# Shaping a nanobody against arsenate reductase

Our starting design is a nanobody modelled against a largely helical patch of bacterial arsenate reductase.

Target sequence: MDYKAVHIVEETPSQEVILNWLETSGFELKQFFNTSGIKYRELGLKDKVGSLSNQEAAELLASDGMLLKRPILVENGTVKQIGYRKPYEELGLK

Starting binder: DVQLVESGGGLVQPGGSLRLSCAASESKVSDYLMAWYRQGPGEQRELVAVILSSGILIYADSVKGRFTISRDNAKNMVYLLMSNLRPEDTAVYYCNRPADIPWGQGTQVTVSS

Predicted starting complex, target first:
């Protein structure tokens, strides 16, 4: 496994990257949103997120990095973990 | 280079209405998420309204029911129709394509009796 193929997302990804994550990684759309964040709350997204398509969610998430749930662990272009769920050592990353 | 020019601000009495305009050059507004922001005196800039490229509308709770974002694809314009204005809506209003474009000059809205 190439060390550079596994990383924590540091910058807001492009819309195309986020769309690929939504379509391929097996996570639910709302898991990508920082639902405890002030921006999520201020825009009333709790009532909206369930009706967004993957394309629409990707566009919105790319527009404001405070909406994206972090950290995001990516291996070979695929999301492995959203948020601090498992220590990275348990995932074989260190 | 994409340029966004805000206009339509002014002085209005409480309860009044204004329509702000955002003229875009170089690219179609329908291809992008477009948004209106505002910044009151001594405050941080806050998101007011969003229109997704799909046409879905999202509003901050503070303006929901009073403000309407829209676009006219033929004229390549984005609008913010503000109704039932209150003194707390006083701010400089900015149109932007978030994460992509530097902020413009904005347009001043002042709500005062």
């Amino acid at each position: 496994m190439d060390y550079k193929a596994v990383h924590i997302v540091e910058e807001t990804p492009s819309q195309e990257v986020i769309l690929n994550w939504l379509e391929t990684s097996g996570f639910e759309l709302k898991q990508f949103f920082n639902t405890s964040g002030i921006k999520y709350r201020e825009l009333g997204l709790k009532d909206k997120v369930g009706s967004l398509s993957n394309q629409e969610a990707a566009e919105l998430l790319a527009s404001d990095g405070m909406l994206l749930k972090r950290p995001i662990l990516v291996e070979n272009g695929t999301v492995k973990q959203i948020g601090y769920r498992k220590p990275y050592e348990e995932l074989g990353l260190k | 280079d994409v340029q966004l020019v805000e206009s339509g601000g002014g002085l209005v009495q409480p309860g009044g209405s204004l329509r702000l305009s955002c003229a875009a050059s170089e690219s179609k507004v329908s291809d992008y998420l477009m948004a209106w922001y505002r910044q009151g005196p001594g405050e941080q800039r806050e998101l007011v309204a969003v229109i997704l490229s799909s046409g879905i509308l999202i509003y901050a709770d503070s303006v929901k029911g009073r403000f309407t974002i829209s676009r006219d694809n033929a004229k390549n314009m984005v609008y913010l129709l503000m109704s039932n204005l209150r003194p707390e809506d006083t701010a400089v209003y900015y149109c932007n394509r978030p994460a992509d474009i530097p902020w413009g000059q904005g347009t001043q809205v002042t709500v005062s009796s």

Numbering runs sequentially along each chain, without an antibody scheme. The binder's CDR2 supplies most contacts: Ile58 rests against target Leu43, Leu45 and Leu60, binder Leu52 meets target Glu56 and Leu60, and Ser53 and Ser54 hydrogen-bond to target Glu59 and Glu56, respectively. CDR1, CDR3 and the framework complete the footprint.

All structures here are predicted, and every effect is computed from them rather than measured. Each mutant carries substitutions in the binder and is compared with the best so far, the working design.

## p.Leu33Trp + p.Ile58Ser

Is this pair good or bad for binding?

Result: Very bad, by prediction. Leu33 in CDR1 normally lies against target Glu59, Leu60 and Ser63, and Ile58 against the target's leucine cluster. The mutant cannot be placed reliably. Crowding by tryptophan and lost hydrophobic contact with serine are both plausible causes.

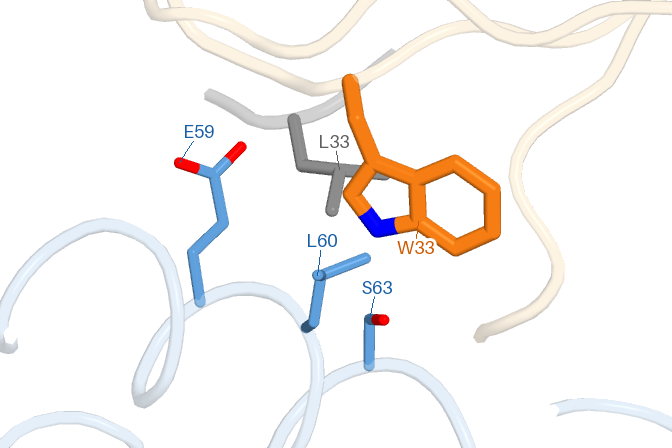
Binder p.Leu33Trp, with the old side chain gray, the new one orange, and target Glu59, Leu60 and Ser63 blue. Each close-up shows one of several predicted models, with close polar atoms joined by dashes; the text counts only contacts that most of the models share.

## p.Ile56Asn + p.Tyr59Leu

How does this CDR2 mutant bind compared with the working design?

Result: It is predicted to bind more tightly, and both substitutions are kept. Ile56 leans on target Leu52 and Glu56, whereas Asn56 hydrogen-bonds to target Lys48 and Glu56. An amide probably suits these charged neighbours better. Binder position 59 only grazes the target before and after, though it may contribute.

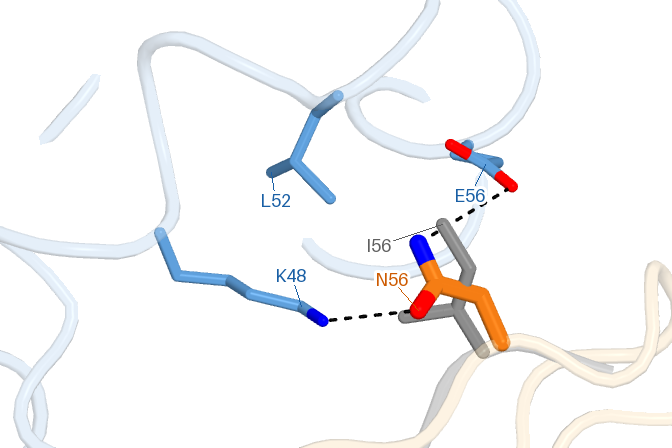
Binder p.Ile56Asn beside target Lys48, Leu52 and Glu56.

## p.Leu52Phe

Does phenylalanine here leave binding better or worse?

Result: Worse, as modelled, so leucine stays. In the working design it contacts target Glu56; the ring also reaches target Leu52, Glu59 and Leu60. However, hydrogen bonds vanish from binder Leu33 to target Glu59, and from binder Asn56 and Leu57 to target Lys48. In this setting, fitting the ring seems to disturb its neighbours.

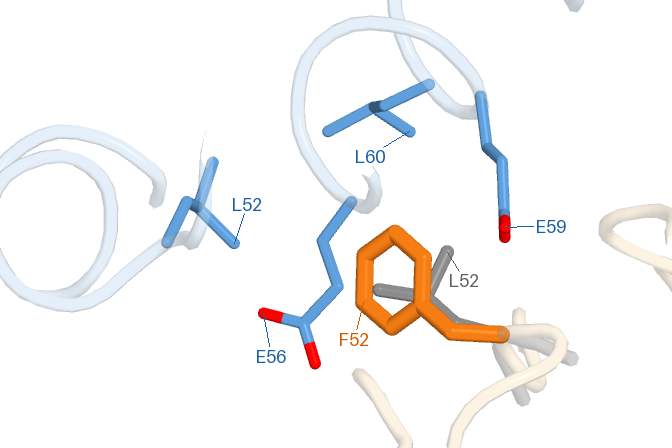
Binder p.Leu52Phe among target Leu52, Glu56, Glu59 and Leu60.

## p.Ser53Ala + p.Leu59Ile

Do these CDR2 substitutions enhance binding?

Result: No, predicted binding is essentially unaltered, and neither is adopted. Ala53 loses the side-chain hydrogen bond to target Glu59 but keeps the backbone one, suggesting that the hydroxyl is dispensable. Ile59, like leucine, merely brushes target Leu43.

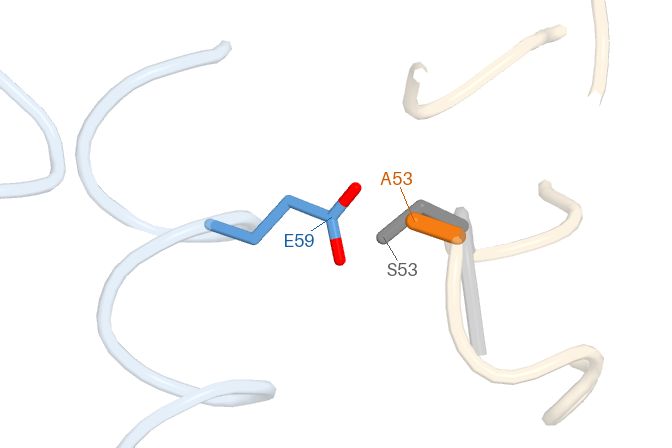
Binder p.Ser53Ala next to target Glu59.

## p.Asn56Gln + p.Leu57Gly

Are a longer amide and a neighbouring glycine good or bad for binding?

Result: Bad, in the prediction, and both are dropped. Gln56 still bonds to target Glu56 but no longer to Lys48, while Gly57 retains its backbone bond to that lysine. Binder Ile58 also loses target Leu60. The amide may be too long, or glycine may loosen the loop.

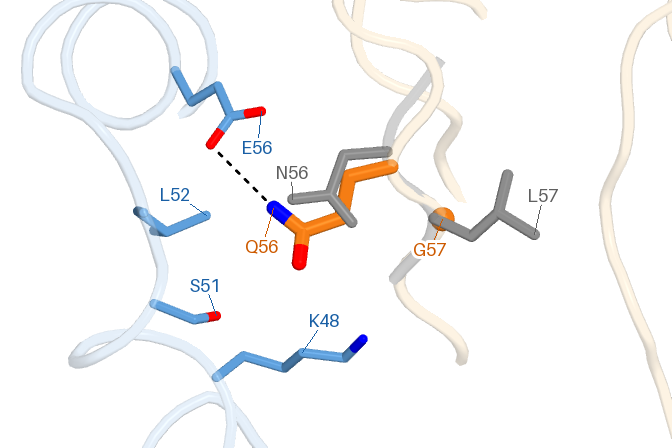
Binder p.Asn56Gln + p.Leu57Gly near target Lys48, Ser51, Leu52 and Glu56.

## p.Ser54Ile + p.Asn56Tyr

How does binding compare with these two larger side chains in CDR2?

Result: It is expected to be far weaker, so the working design stands. Ser54 and Asn56 both hydrogen-bond to target Glu56, and no dependable arrangement emerges for the mutant. Isoleucine has no hydroxyl, and tyrosine probably reaches too far to replace the amide.

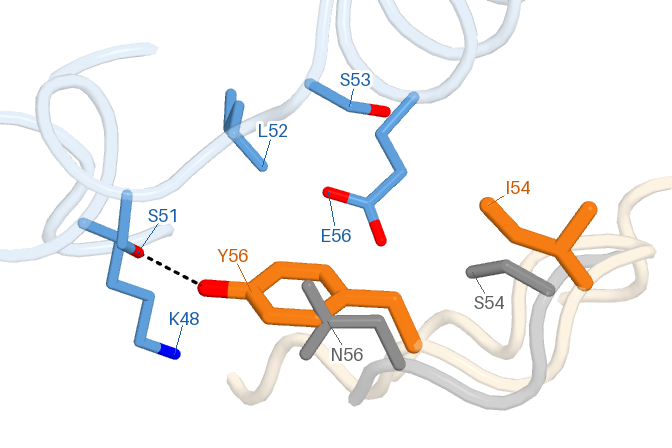
Binder p.Ser54Ile + p.Asn56Tyr with target Lys48, Leu52 and Glu56.

## p.Leu52Arg + p.Ile58Trp

Is binding better or worse with this pair?

Result: Predicted to be much worse, and the pair is discarded. Binder Leu52 normally meets target Glu56, while Ile58 fits among target Leu43, Leu45, Lys48 and Leu60. The mutant's placement is uncertain, so we can only suspect a partly buried charge or an oversized ring.

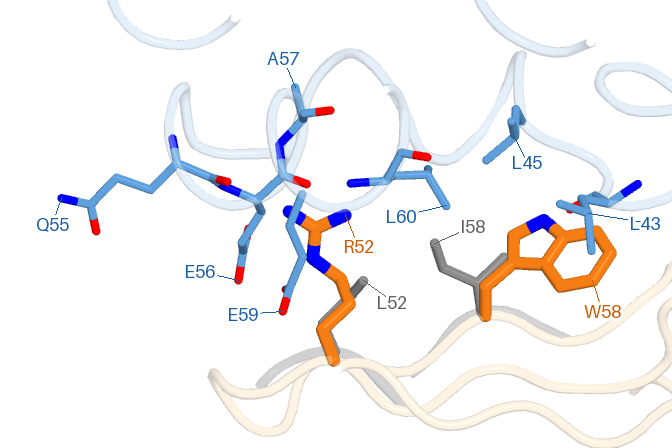
Binder p.Leu52Arg + p.Ile58Trp, laid onto the earlier pose, with target Leu43, Leu45, Glu56 and Leu60.

## p.Leu52Ala + p.Leu57Phe

Does shrinking one CDR2 leucine and enlarging another enhance binding?

Result: No, computed binding is greatly diminished, and both leucines remain. Ala52 hardly reaches target Glu56, and binder positions 56 and 57 both lose their hydrogen bonds to target Lys48. New CDR1 contacts with target Gln15 apparently cannot make up for a poorly seated CDR2.

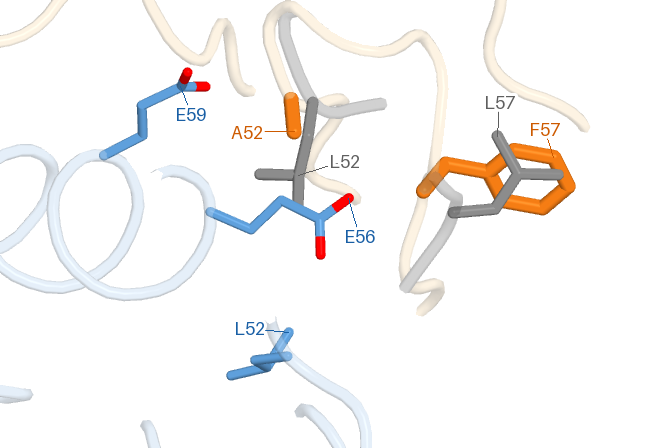
Binder p.Leu52Ala + p.Leu57Phe with target Leu52, Glu56 and Glu59.

## p.Leu52Met

Is methionine at this position good or bad for binding?

Result: Bad, as computed, so it is set aside. Both side chains lie against target Glu56, and the contacts do not explain the difference. Perhaps the more flexible methionine costs more to hold still.

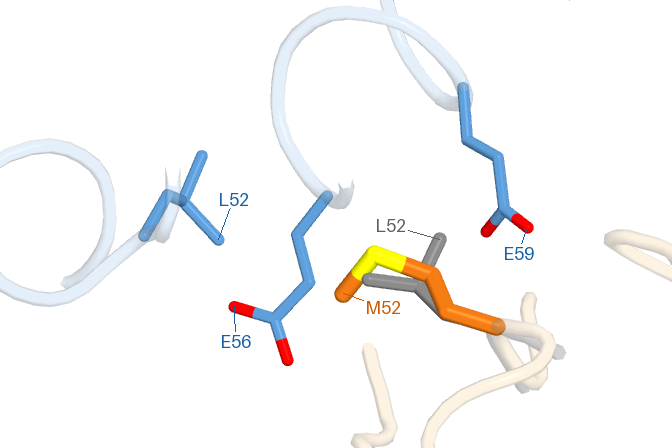
Binder p.Leu52Met beside target Leu52, Glu56 and Glu59.

## p.Pro98Lys

How does this CDR3 mutant compare with the working design?

Result: It is modelled as binding more tightly and becomes the working design. Pro98 rests on target Ser63, whereas Lys98 only skims Ala62 and Ser63. The gains lie in the framework: binder Tyr37 hydrogen-bonds to target Asp64, Arg45 makes a backbone bond to target Lys39, and Glu46 settles against target Glu42. Removing proline's constraint may let the binder sit closer.

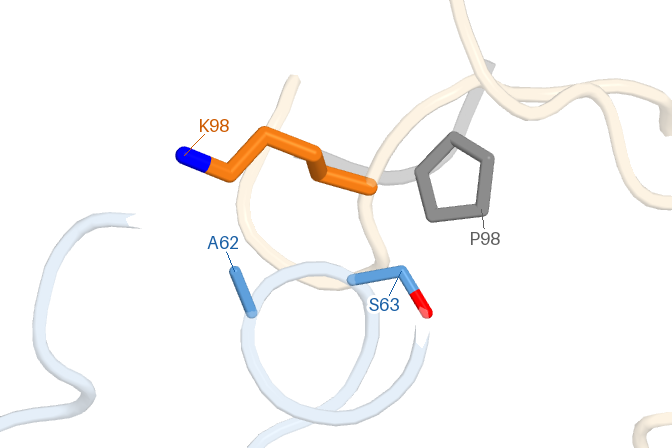
Binder p.Pro98Lys near target Ala62 and Ser63.

## p.Leu52Tyr + p.Leu59Val

Do these substitutions leave binding better or worse?

Result: Worse, by prediction, and neither is kept. Tyr52 extends beyond target Glu56 to Leu52 and Glu59, and binder Val59 gains a backbone bond to target Lys48. Yet binder Leu33 loses its backbone bond to target Glu59, as it does with phenylalanine at 52. Added contacts need not mean a better fit.

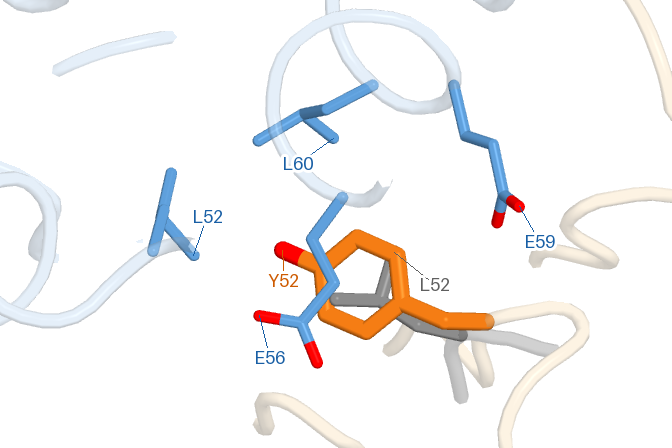
Binder p.Leu52Tyr among target Leu52, Glu56, Glu59 and Leu60.

## p.Leu33Tyr + p.Ala99Asn

Is binding enhanced by these changes in CDR1 and CDR3?

Result: No, it is predicted to diminish, so the working design holds. Tyr33 keeps leucine's partners. Asn99 bonds to the backbone of target Ser63, as alanine does, but loses contact with Asp64. The framework contacts gained with Lys98 also disappear, suggesting that extra bulk lifts this side of the binder.

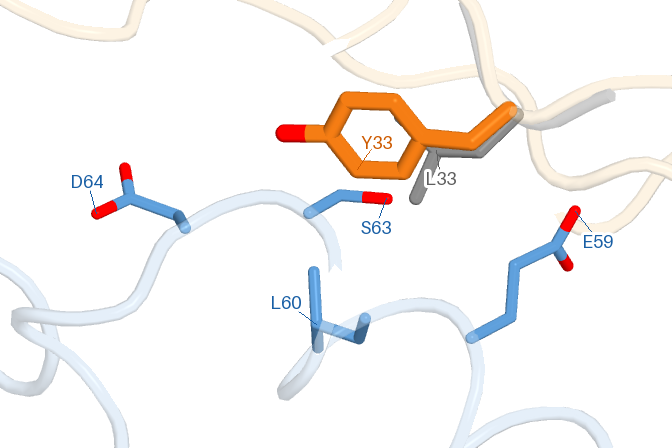
Binder p.Leu33Tyr with target Glu59, Leu60, Ser63 and Asp64.

## p.Leu52Lys

Is a lysine near the target's glutamates good or bad for binding?

Result: Very bad, as modelled, and leucine is retained. Where leucine sits against target Glu56, lysine yields no trustworthy complex. Target Leu52 and Leu60 also border this site, so a charge here probably sheds water without finding a good partner.

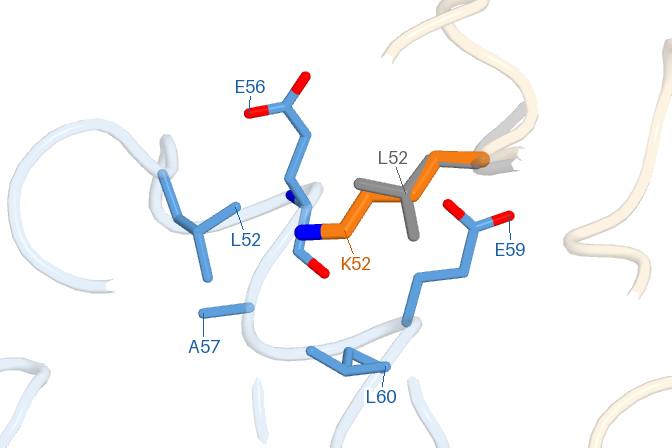
Binder p.Leu52Lys, laid onto the earlier pose, with target Leu52, Glu56, Glu59 and Leu60.

## p.Leu33Ile + p.Leu52Phe

How does this combination bind relative to the working design?

Result: More tightly, by prediction, and both are carried forward. Ile33 keeps leucine's packing against target Glu59, Leu60 and Ser63, though not its backbone bond. Phe52 covers target Leu52, Glu56 and Leu60, and binder Asp61 gains a salt bridge to target Lys48. Recall that phenylalanine alone is unfavorable in the earlier setting. Ile33, the intervening Lys98, or both may help accommodate it.

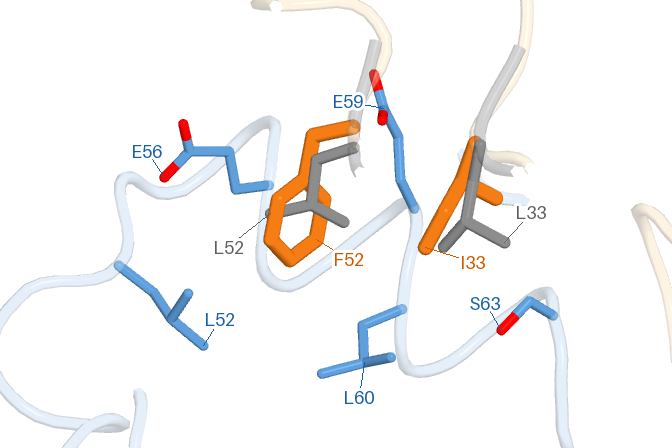
Binder p.Leu33Ile + p.Leu52Phe with target Leu52, Glu56, Glu59, Leu60 and Ser63.

## p.Ile58Pro + p.Lys98Tyr

Does this mutant bind better or worse?

Result: Far worse, as computed, and it is not adopted. Ile58 contacts target Leu43 and Lys48, while proline scarcely reaches the lysine. The binder shifts, with Tyr98 meeting target Leu43, Leu60 and Asp64, and binder Tyr37, Arg45 and Glu46 losing contacts. Proline may distort the strand, or tyrosine may pull the binder out of place.

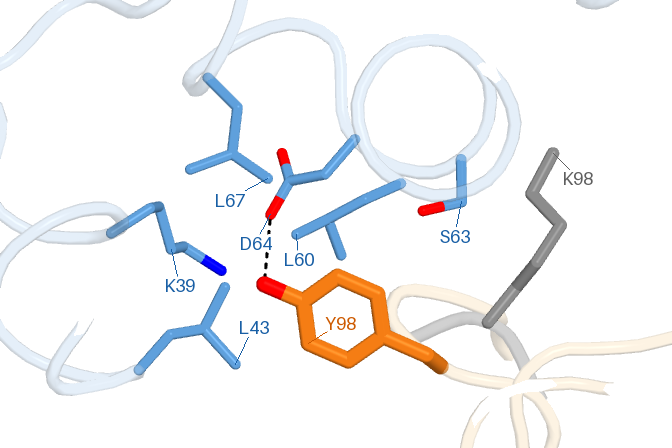
Binder p.Lys98Tyr, with the old binder laid onto the new pose, near target Leu43, Leu60 and Asp64.

## p.Leu59Tyr + p.Ala99Pro

Is binding enhanced by this pair?

Result: No, predicted binding is diminished, and both are left out. Tyr59 keeps the backbone bond that Leu59 now makes to target Lys48. Pro99, which has no backbone NH, still touches target Ser63 but loses alanine's hydrogen bond to it and the contact with Asp64. This is a plausible cause, although binder Asn56 also loses its bond to target Glu56.

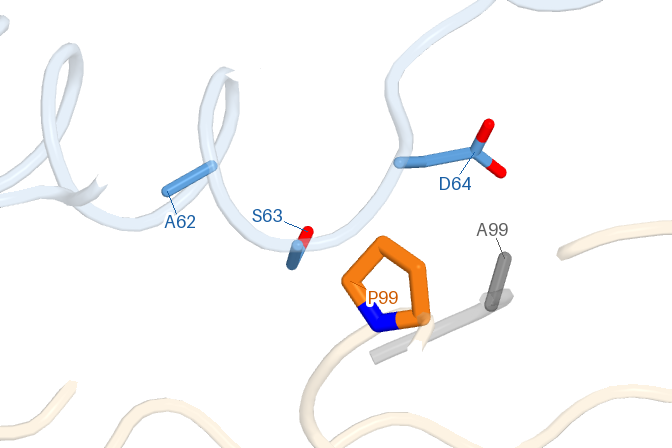
Binder p.Ala99Pro beside target Ala62, Ser63 and Asp64.

## What does this target want?

The best design carries p.Leu33Ile + p.Leu52Phe + p.Ile56Asn + p.Tyr59Leu + p.Pro98Lys. Its interface is confidently modelled, and it is predicted to bind far better than the start.

Final binder: DVQLVESGGGLVQPGGSLRLSCAASESKVSDYIMAWYRQGPGEQRELVAVIFSSGNLILADSVKGRFTISRDNAKNMVYLLMSNLRPEDTAVYYCNRKADIPWGQGTQVTVSS

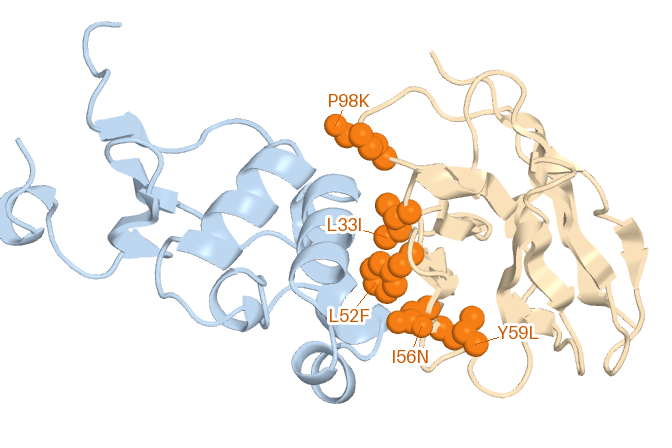
The final complex, with the target pale blue, the binder pale orange and the substituted side chains as orange spheres.

The predictions favor a hydrophobic centre, with binder Ile33 and Phe52 together over target Leu60, and binder Leu47 and Ile58 against target Leu43. The ring at 52 depends on its setting; in the earlier designs, leucine does better.

Around that centre, they favor short polar side chains at binder positions 54 and 56, facing target Glu56, while the hydroxyl at 53 looks optional. In CDR3 they prefer lysine to proline at 98, and a small residue at 99 whose backbone can bond to target Ser63. Framework Tyr37 and Asp61 add links to target Asp64 and Lys48.

They disfavor positive charge at binder position 52, despite the nearby glutamates. Large rings at 33 or 56, replacement of Ile58 and proline at 99 also look best avoided, though that evidence comes only from paired substitutions.